Mutating a nanobody against a Rid family hydrolase

The surface this nanobody covers is mostly helical, with a few loop residues at its edges. It presents acidic side chains, polar amides and some exposed hydrophobic residues, and it belongs to a Rid family detoxifying hydrolase from Bacillales. All structures and effects on binding described here are computed, and none has been measured.

Target sequence: MNVMSSKFAPTAIGPYSQAIEHRGFIFMSGMLPIDPETNQLASLNIQEQTEQVLANIKNFLNDQGLELDQVIKTVMYITSMADFQVVNDIYASYFTTHRPARSCLEVSALPKGALIEIEAVVAKE

Starting nanobody: EVQLVESGGGLVQAGESLRLSCAASGSISGANFLGWYRQPPGKQREGVAAIISDTLKFYAESVKGRFAISKANAKNTVYLQMNSLRPEDTAVYYCKVRIGPKTYWGQGTQVTVSS

A model of the two together, with the target as the first chain:
């Protein structure tokens, strides 16, 4: 079991790791739309928050020598299902050829007032 | 390292048009995010328009139908065409580009729209 981290994704600010690798799988914590350079929410609409979350995931994986096409499962948490189509369009622009298994849920709230959070499971091989 | 330089701002009358340019010192063809933001006097910076993944264009509700974002990869330049300008469009306009893990901002260009 290996604890993984990257400065290109939001810093863990509580009792959790950014990701854990075990037996060829990587379990990523839910990514918030926080700009890792400023440590603030993208402070914008759902479009910009969704892009920030997906960039955080991609940049974390690239820092580990991995790619988005190794993601096998995502869970999307959104605060309004009315945003689903715009979230889905941006998501599709990141997962163009390989598409992970996916769940999407509407939740009452997310940390720091975020509109979206995405967690991912990644296969190293 | 990419540097961004905005230009095309100025003082105009309500109803007129301006075209902003954001020239990058390096290639923008690989950028996942290209966007324009503005900071009105005494207010927080807000998103105006964006191109995500080369193809998806998004606009703030207040500018839909009046502003158009575009890019020319051969010129490493992002544009904002601003039509039917209003006094409330007065702001410093900034461009933002994300390439890999790096986010780049320009220094801003002032747009002032008088009534």
């Amino acid at each position: 079991m290996n604890v993984m981290s990257s400065k290109f994704a939001p810093t863990a600010i509580g009792p959790y790791s950014q990701a854990i690798e075990h037996r060829g799988f990587i379990f990523m914590s839910g990514m918030l739309p926080i700009d890792p350079e400023t440590n603030q929410l993208a402070s914008l609409n759902i479009q910009e928050q969704t892009e920030q979350v997906l960039a955080n995931i991609k940049n974390f994986l690239n820092d580990q020598g991995l790619e988005l096409d190794q993601v096998i499962k995502t869970v999307m948490y959104i605060t309004s299902m009315a945003d689903f189509q715009v979230v889905n369009d941006i998501y599709a622009s990141y997962f163009t050829t390989h598409r992970p298994a996916r769940s999407c849920l509407e939740v009452s709230a997310l940390p720091k007032g975020a509109l979206i959070e995405i967690e991912a499971v990644v296969a190293k091989e | 390292e990419v540097q961004l330089v905005e230009s095309g701002g100025g003082l105009v009358q309500a109803g007129e048009s301006l075209r902003l340019s954001c020239a990058a010192s390096g290639s923008i063809s690989g950028a996942n995010f290209l966007g324009w933001y503005r900071q009105p006097p005494g207010k927080q910076r807000e998103g105006v328009a964006a191109i995500i993944s080369d193809t998806l264009k998004f606009y703030a509700e207040s500018v839909k139908g009046r502003f158009a974002i575009s890019k020319a990869n051969a010129k490493n330049t992002v544009y904002l065409q601003m039509n039917s300008l209003r006094p409330e469009d007065t702001a410093v306009y900034y461009c933002k580009v994300r390439i890999g893990p790096k986010t780049y901002w320009g220094q801003g260009t002032q747009v002032t729209v008088s009534s």

Residues are numbered sequentially along each chain, without an antibody numbering scheme. Each candidate is made from the working design, the best so far, and compared with it.

At the start, the binder's Phe33 in CDR1 lies against target Glu48 and Glu51, and framework Tyr37 hydrogen-bonds to Glu48. In CDR2, Ile52, Leu56 and Phe58 gather around target Ile90, while Ser53 hydrogen-bonds to target Ser93. In CDR3, Arg98 and Lys102 pair with target Glu51 and Glu37 respectively, and Gly100 and Pro101 meet target Asn59.

The outcome of valine in place of the binder's Asn32 is a large predicted loss of binding. Asn32 only grazes target Glu51, Lys58 and Tyr94, yet with valine the complex cannot be modeled with confidence. A branched, nonpolar side chain may suit these polar neighbors poorly. Asn32 stays.

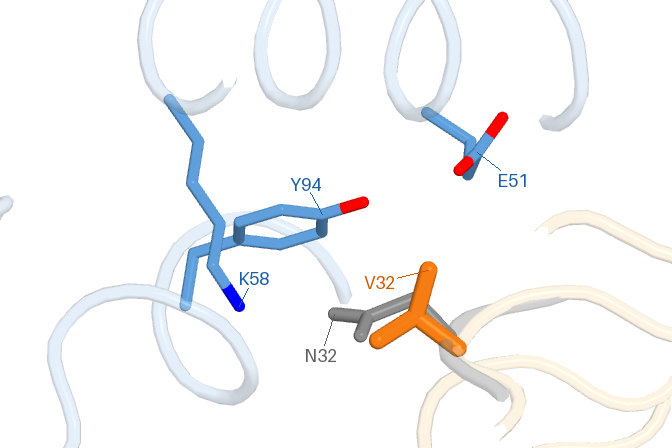
Valine in place of Asn32 near target Glu51, Lys58 and Tyr94, with the old side chain in gray, the new one in orange and target residues in blue. Throughout, dashed lines are the polar contacts of just the one model drawn; the discussion ignores those that don't recur across predictions.

The modeled complex suggests that aspartate in place of the binder's Thr103 loosens binding. The CDR3 threonine brushes target Glu37, and the aspartate version has no reliable placement on the target. Repulsion between the carboxylates is a plausible cause. The mutation is dropped.

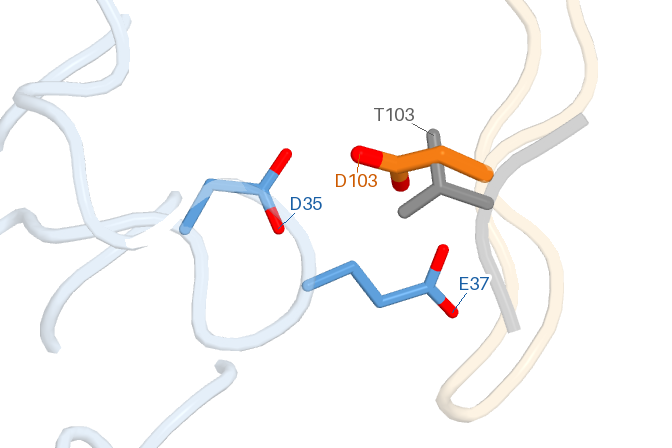
Aspartate in place of Thr103, with target Asp35 and Glu37.

Per the model, serine in place of the binder's Asn32 probably boosts affinity. Where asparagine makes only glancing contact, serine hydrogen-bonds to target Glu51. Its short side chain seems to put a hydroxyl at the right distance from the carboxylate, something valine cannot offer. Ser32 enters the working design.

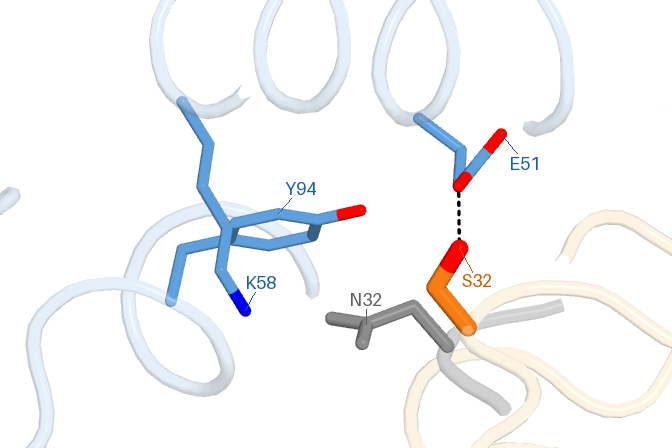
Serine in place of Asn32, with target Glu51, Lys58 and Tyr94.

Next come threonine in place of the binder's Gly100 and asparagine in place of its Pro101: predicted binding worsens sharply. The backbone hydrogen bond from Gly100 to target Asn59 disappears, and threonine finds no lasting contact. Asn101 still touches Asn59 but lacks proline's contact with target Phe8. Glycine and proline may set the shape of this turn, though their separate roles cannot be resolved here. Both are retained.

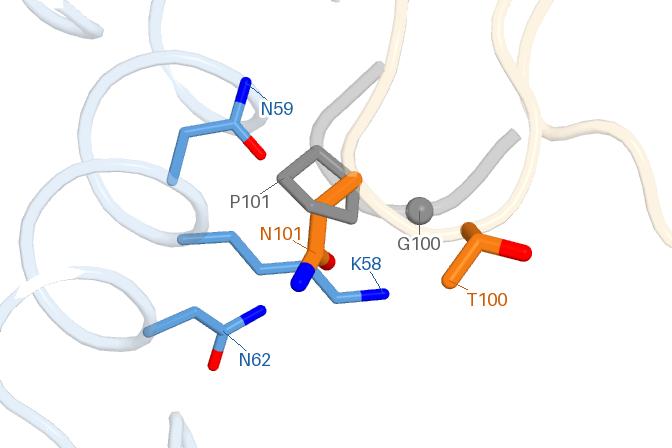
Threonine in place of Gly100 and asparagine in place of Pro101, with the old binder laid onto the new pose beside target Lys58, Asn59 and Asn62.

Tryptophan in place of Phe33 on the binder sends computed binding up. The larger ring keeps the contacts with target Glu48 and Glu51 and extends to Gln47, and binder Lys96 gains a salt bridge to Glu48. Binder Ile52 gives up a contact with Gln47, and Ser53 loses its hydrogen bond to target Ser93. Broader coverage of the helix and the new charge pair appear to outweigh those costs. Trp33 is carried forward.

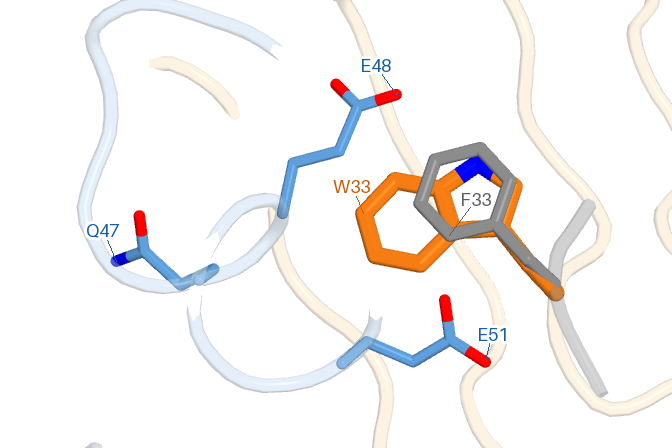
Tryptophan in place of Phe33, with target Gln47, Glu48 and Glu51.

The outcome of methionine in place of the binder's Thr55 is no real change in predicted binding. Threonine hardly reaches target Ser93, whereas the longer methionine rests against it. That added contact is apparently too little by itself, and the working design keeps Thr55.

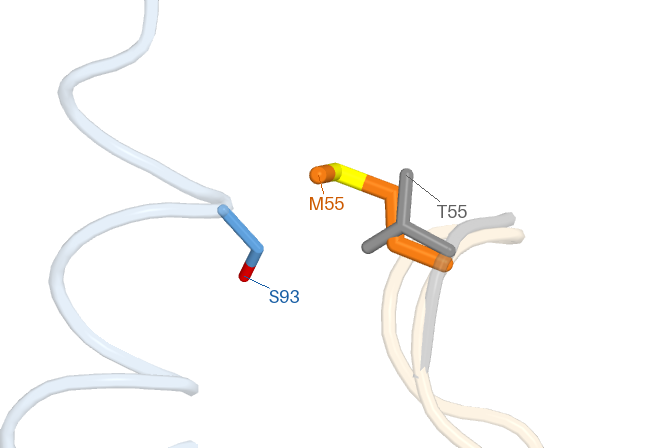
Methionine in place of Thr55, with target Ser93.

With phenylalanine in place of the binder's Trp33 and asparagine in place of its Ser53, the modeled complex suggests essentially unchanged binding. The smaller ring loses target Gln47. Serine at 53 only skims target Ser93 and Tyr94, but asparagine hydrogen-bonds to the side chain and backbone of Ser93 and leans on Tyr94. Binder Leu56 also picks up Ser93. A gain at 53 may be canceling a loss at 33. Neither mutation is adopted from this candidate.

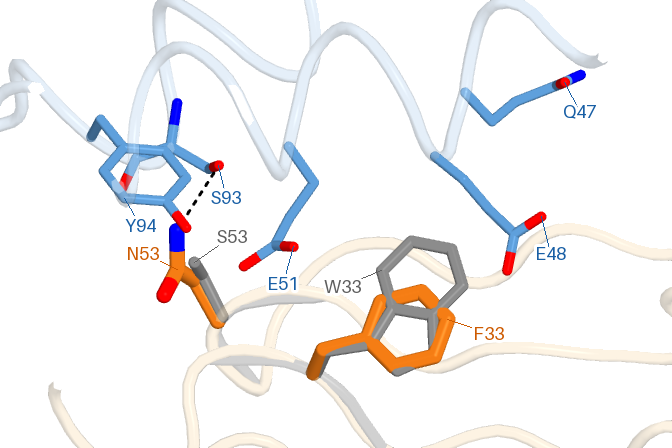
Phenylalanine in place of Trp33 and asparagine in place of Ser53, with target Gln47, Glu48, Glu51, Ser93 and Tyr94.

Asparagine in place of the binder's Ser53, together with methionine in place of its Thr55, probably boosts affinity, per the model. Replacing the faint contacts of the shorter residues, Asn53 hydrogen-bonds to target Ser93 and lies against Tyr94, while Met55 spans Ser93 and Thr96. The backbone of binder Thr103 also gains a hydrogen bond to target Glu37. Methionine alone changed little, so asparagine likely matters, but it is never tested alone and the benefit may need both. The pair joins the working design.

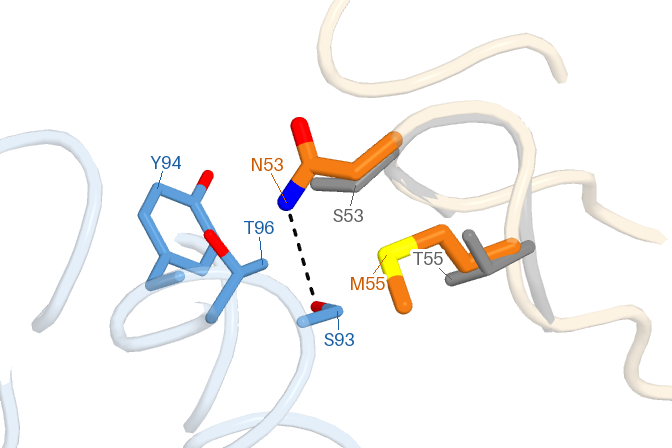
Asparagine in place of Ser53 and methionine in place of Thr55, with target Ser93, Tyr94 and Thr96.

The next mutation is isoleucine in place of the binder's Lys57: predicted binding holds. Neither side chain keeps in contact with the target, which fits the indifference to losing a charge here, even between the interface residues Leu56 and Phe58. Lys57 remains.

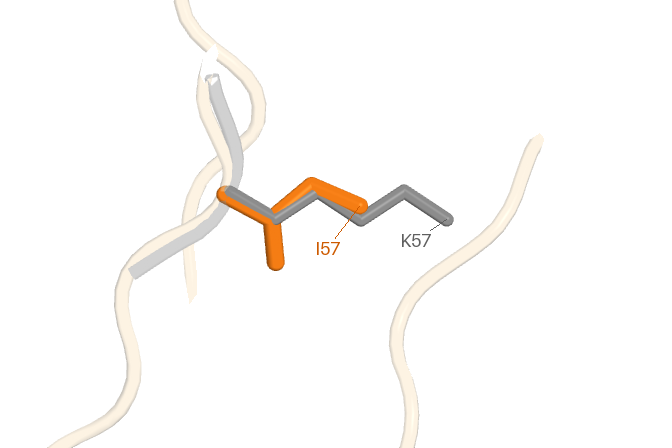
Isoleucine in place of Lys57, with no target residue close enough to be drawn.

Glutamate in place of Leu56 and lysine in place of Arg98 on the binder send computed binding far down. Leucine lies across target Asp89 and Ile90, while glutamate loses Ile90 and brings a negative charge close to Asp89. Lysine preserves arginine's salt bridge to target Glu51 and hydrogen bond to Gln52. The contacts make the glutamate the likelier cause, though the candidate does not isolate it. Both mutations are discarded.

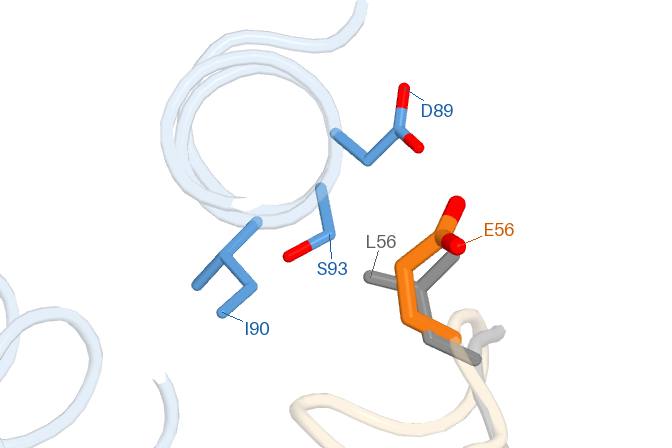
Glutamate in place of Leu56, with target Asp89, Ile90 and Ser93.

The outcome of leucine in place of the binder's Ser32 and tyrosine in place of its Leu56 is a large loss of modeled binding. Leu32 touches target Ala55 but cannot make serine's hydrogen bond to Glu51. Tyr56 keeps the contacts with target Asp89 and Ile90, but binder Phe58 comes away from Val86 and Ile90, perhaps crowded by the new ring. Binder Asn53 gains a hydrogen bond to the backbone of target Ser93, and Thr103 loses its bond to Glu37. Either mutation could be responsible, and neither is kept.

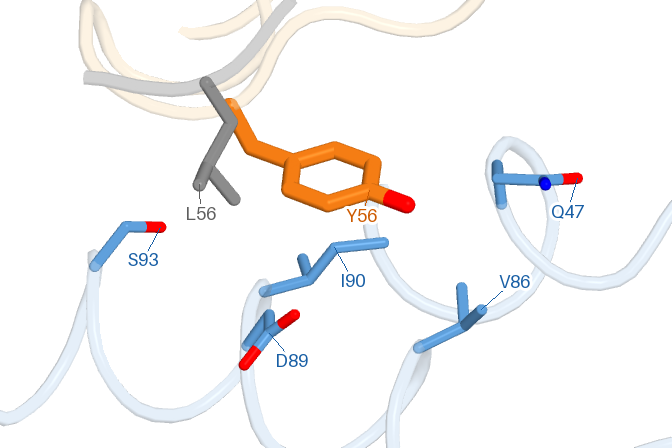
Tyrosine in place of Leu56, with target Gln47, Val86, Asp89, Ile90 and Ser93.

For leucine in place of the binder's Lys96 and aspartate in place of its Pro101, the model suggests much looser binding. It gives no trustworthy complex, so the explanation rests on the old contacts. Leucine cannot replace the salt bridge from Lys96 to target Glu48, and aspartate seems a poor substitute for a proline ring set against target Phe8 and Asn59. The working design is unchanged.

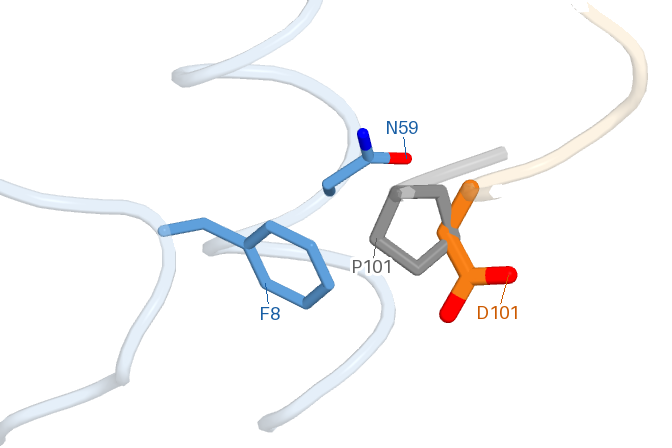
Aspartate in place of Pro101, with target Phe8 and Asn59.

Per the model, asparagine in place of the binder's Gly30, along with valine in place of its Leu34, probably raises affinity. Neither CDR1 position holds a contact with the target before or after, although binder Asn53 gains a hydrogen bond to the backbone of target Ser93. An indirect effect on loop shape is possible, but the contacts do not settle the cause. Both mutations are carried forward.

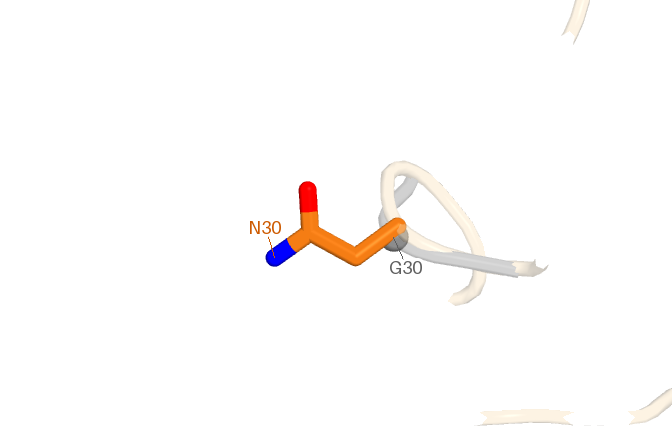
Asparagine in place of Gly30, with no target residue close enough to be drawn.

Now comes proline in place of the binder's Arg98: predicted binding worsens greatly. The salt bridge to target Glu51 and the hydrogen bond to Gln52 vanish with nothing to replace them, and binder Pro101 slips off target Asn59. Proline lacks both charge and reach, and its restricted backbone may also distort CDR3. Arg98 stays.

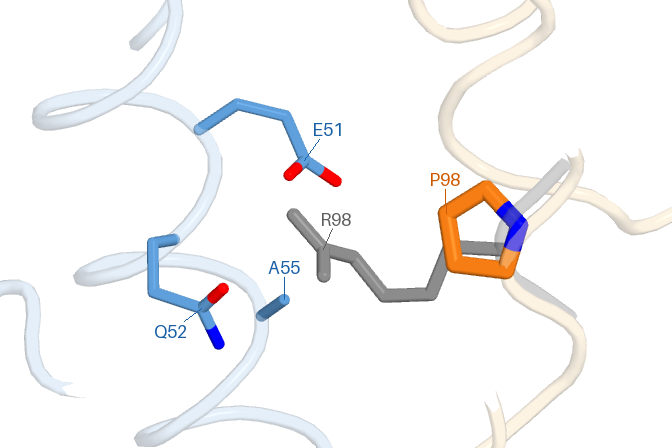
Proline in place of Arg98, with target Glu51, Gln52 and Ala55.

Threonine in place of Ser32 and leucine in place of Ile52 on the binder take computed binding steeply down. Threonine has a hydroxyl but only grazes target Glu51, without serine's hydrogen bond. Leu52 touches target Glu51 and Ile90 as isoleucine does. Elsewhere, binder Trp33 loses target Gln47 and Phe58 loses Val86, while Arg98 lies closer against Glu51. Threonine is branched like the valine tried at 32, so shape may matter there, but the leucine could also shift its neighbors. Both are set aside.

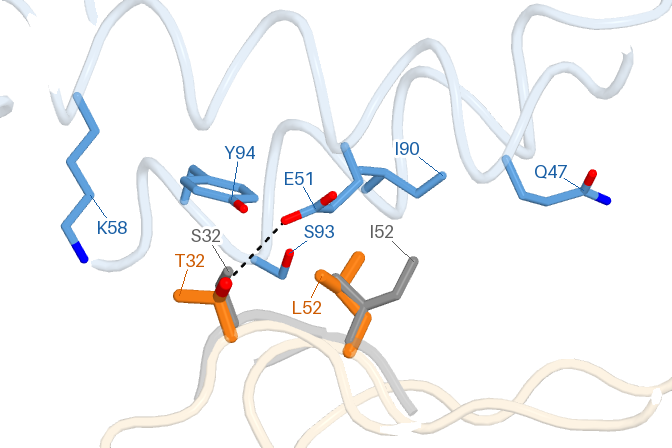
Threonine in place of Ser32 and leucine in place of Ile52, with target Gln47, Glu51, Lys58, Ile90, Ser93 and Tyr94.

The outcome of arginine in place of the binder's Gly100 is a large predicted loss of binding. Arginine rests on target Asn59 and Asn62, and binder Arg98 adds packing against Glu51. However, the backbone hydrogen bond to Asn59 is gone, as is that residue's contact with binder Pro101. Threonine at 100 also lacked this bond, which suggests that the turn needs glycine's small size or backbone freedom. Gly100 is retained.

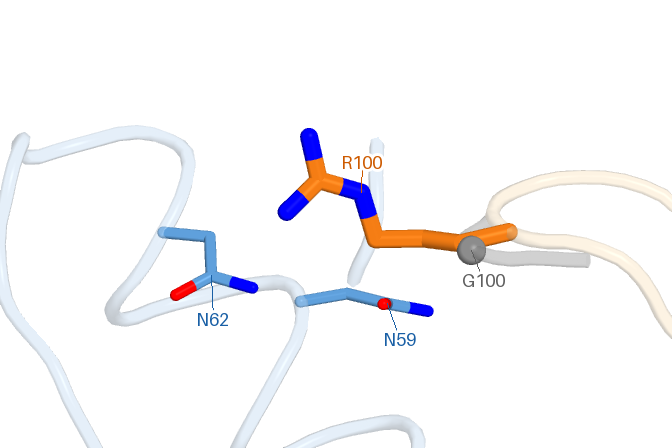
Arginine in place of Gly100, with target Asn59 and Asn62.

The modeled complex suggests that arginine in place of the binder's Phe58 loosens binding considerably. The ring covers target Gln47, Val86 and Ile90, whereas arginine keeps only Val86, and binder Ile52 loses its contact with target Glu51. A flexible, charged side chain seems a poor cover for this largely hydrophobic patch, even with target Asp89 nearby. Phe58 remains.

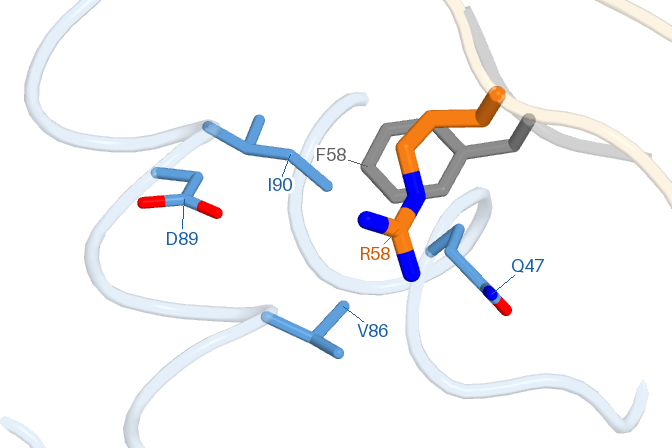
Arginine in place of Phe58, with target Gln47, Val86, Asp89 and Ile90.

Per the model, phenylalanine in place of the binder's Trp33 probably lowers affinity. Tryptophan spans target Gln47, Glu48 and Glu51, but phenylalanine here reaches only Glu51, and the salt bridge from binder Lys96 to Glu48 is lost. This mirrors the earlier gain from tryptophan and supports the idea that Asn53 masked the loss when the two mutations came together. Trp33 stays.

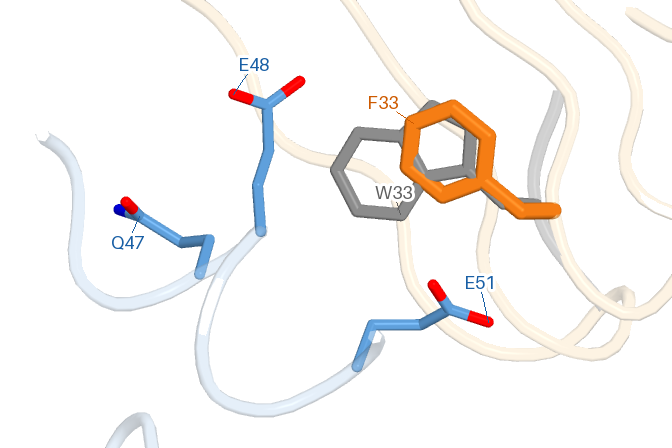
Phenylalanine in place of Trp33, with target Gln47, Glu48 and Glu51.

The best design overall differs from the start by Asn30, Ser32, Trp33, Val34, Asn53 and Met55. It is predicted to bind far better than the starting nanobody, and its interface is modeled with confidence.

Final nanobody: EVQLVESGGGLVQAGESLRLSCAASGSISNASWVGWYRQPPGKQREGVAAIINDMLKFYAESVKGRFAISKANAKNTVYLQMNSLRPEDTAVYYCKVRIGPKTYWGQGTQVTVSS

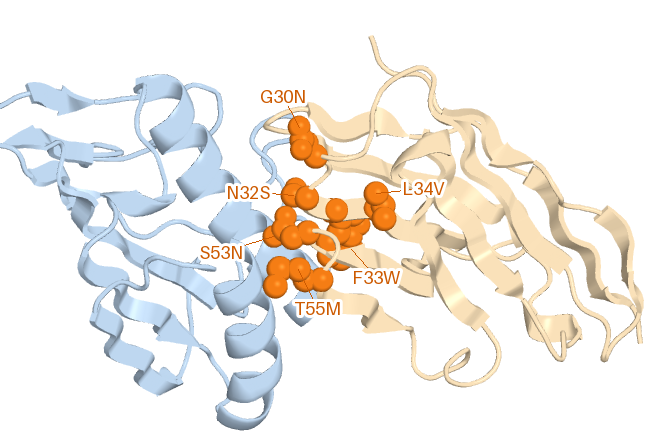
The whole final complex, with the target in pale blue, the binder in pale orange and the side chains that differ from the start as orange spheres.

Over the target's Gln47, Glu48, Glu51 and Gln52, the predictions favor a broad ring surrounded by hydrogen-bond donors and positive charges. In the binder that means tryptophan at 33, a small unbranched serine at 32, lysine at 96 and arginine at 98, along with Tyr37, which is never varied. Around target Val86 and Ile90 they favor the hydrophobic group of binder Ile52, Leu56 and Phe58. Near target Ser93, Tyr94 and Thr96 they favor an amide at binder position 53 together with methionine at 55, and at target Asn59 and Phe8 an intact Gly100–Pro101 turn. Binder Asn30 and Val34 help as a pair, for reasons that remain unclear.

The predictions disfavor valine at binder position 32, arginine at 58, proline at 98 and a side chain at 100. They also argue against acidic residues near target Glu37 or Asp89 and against extra bulk at binder positions 32 and 56, although the evidence on Asp89 and on bulk comes only from paired mutations.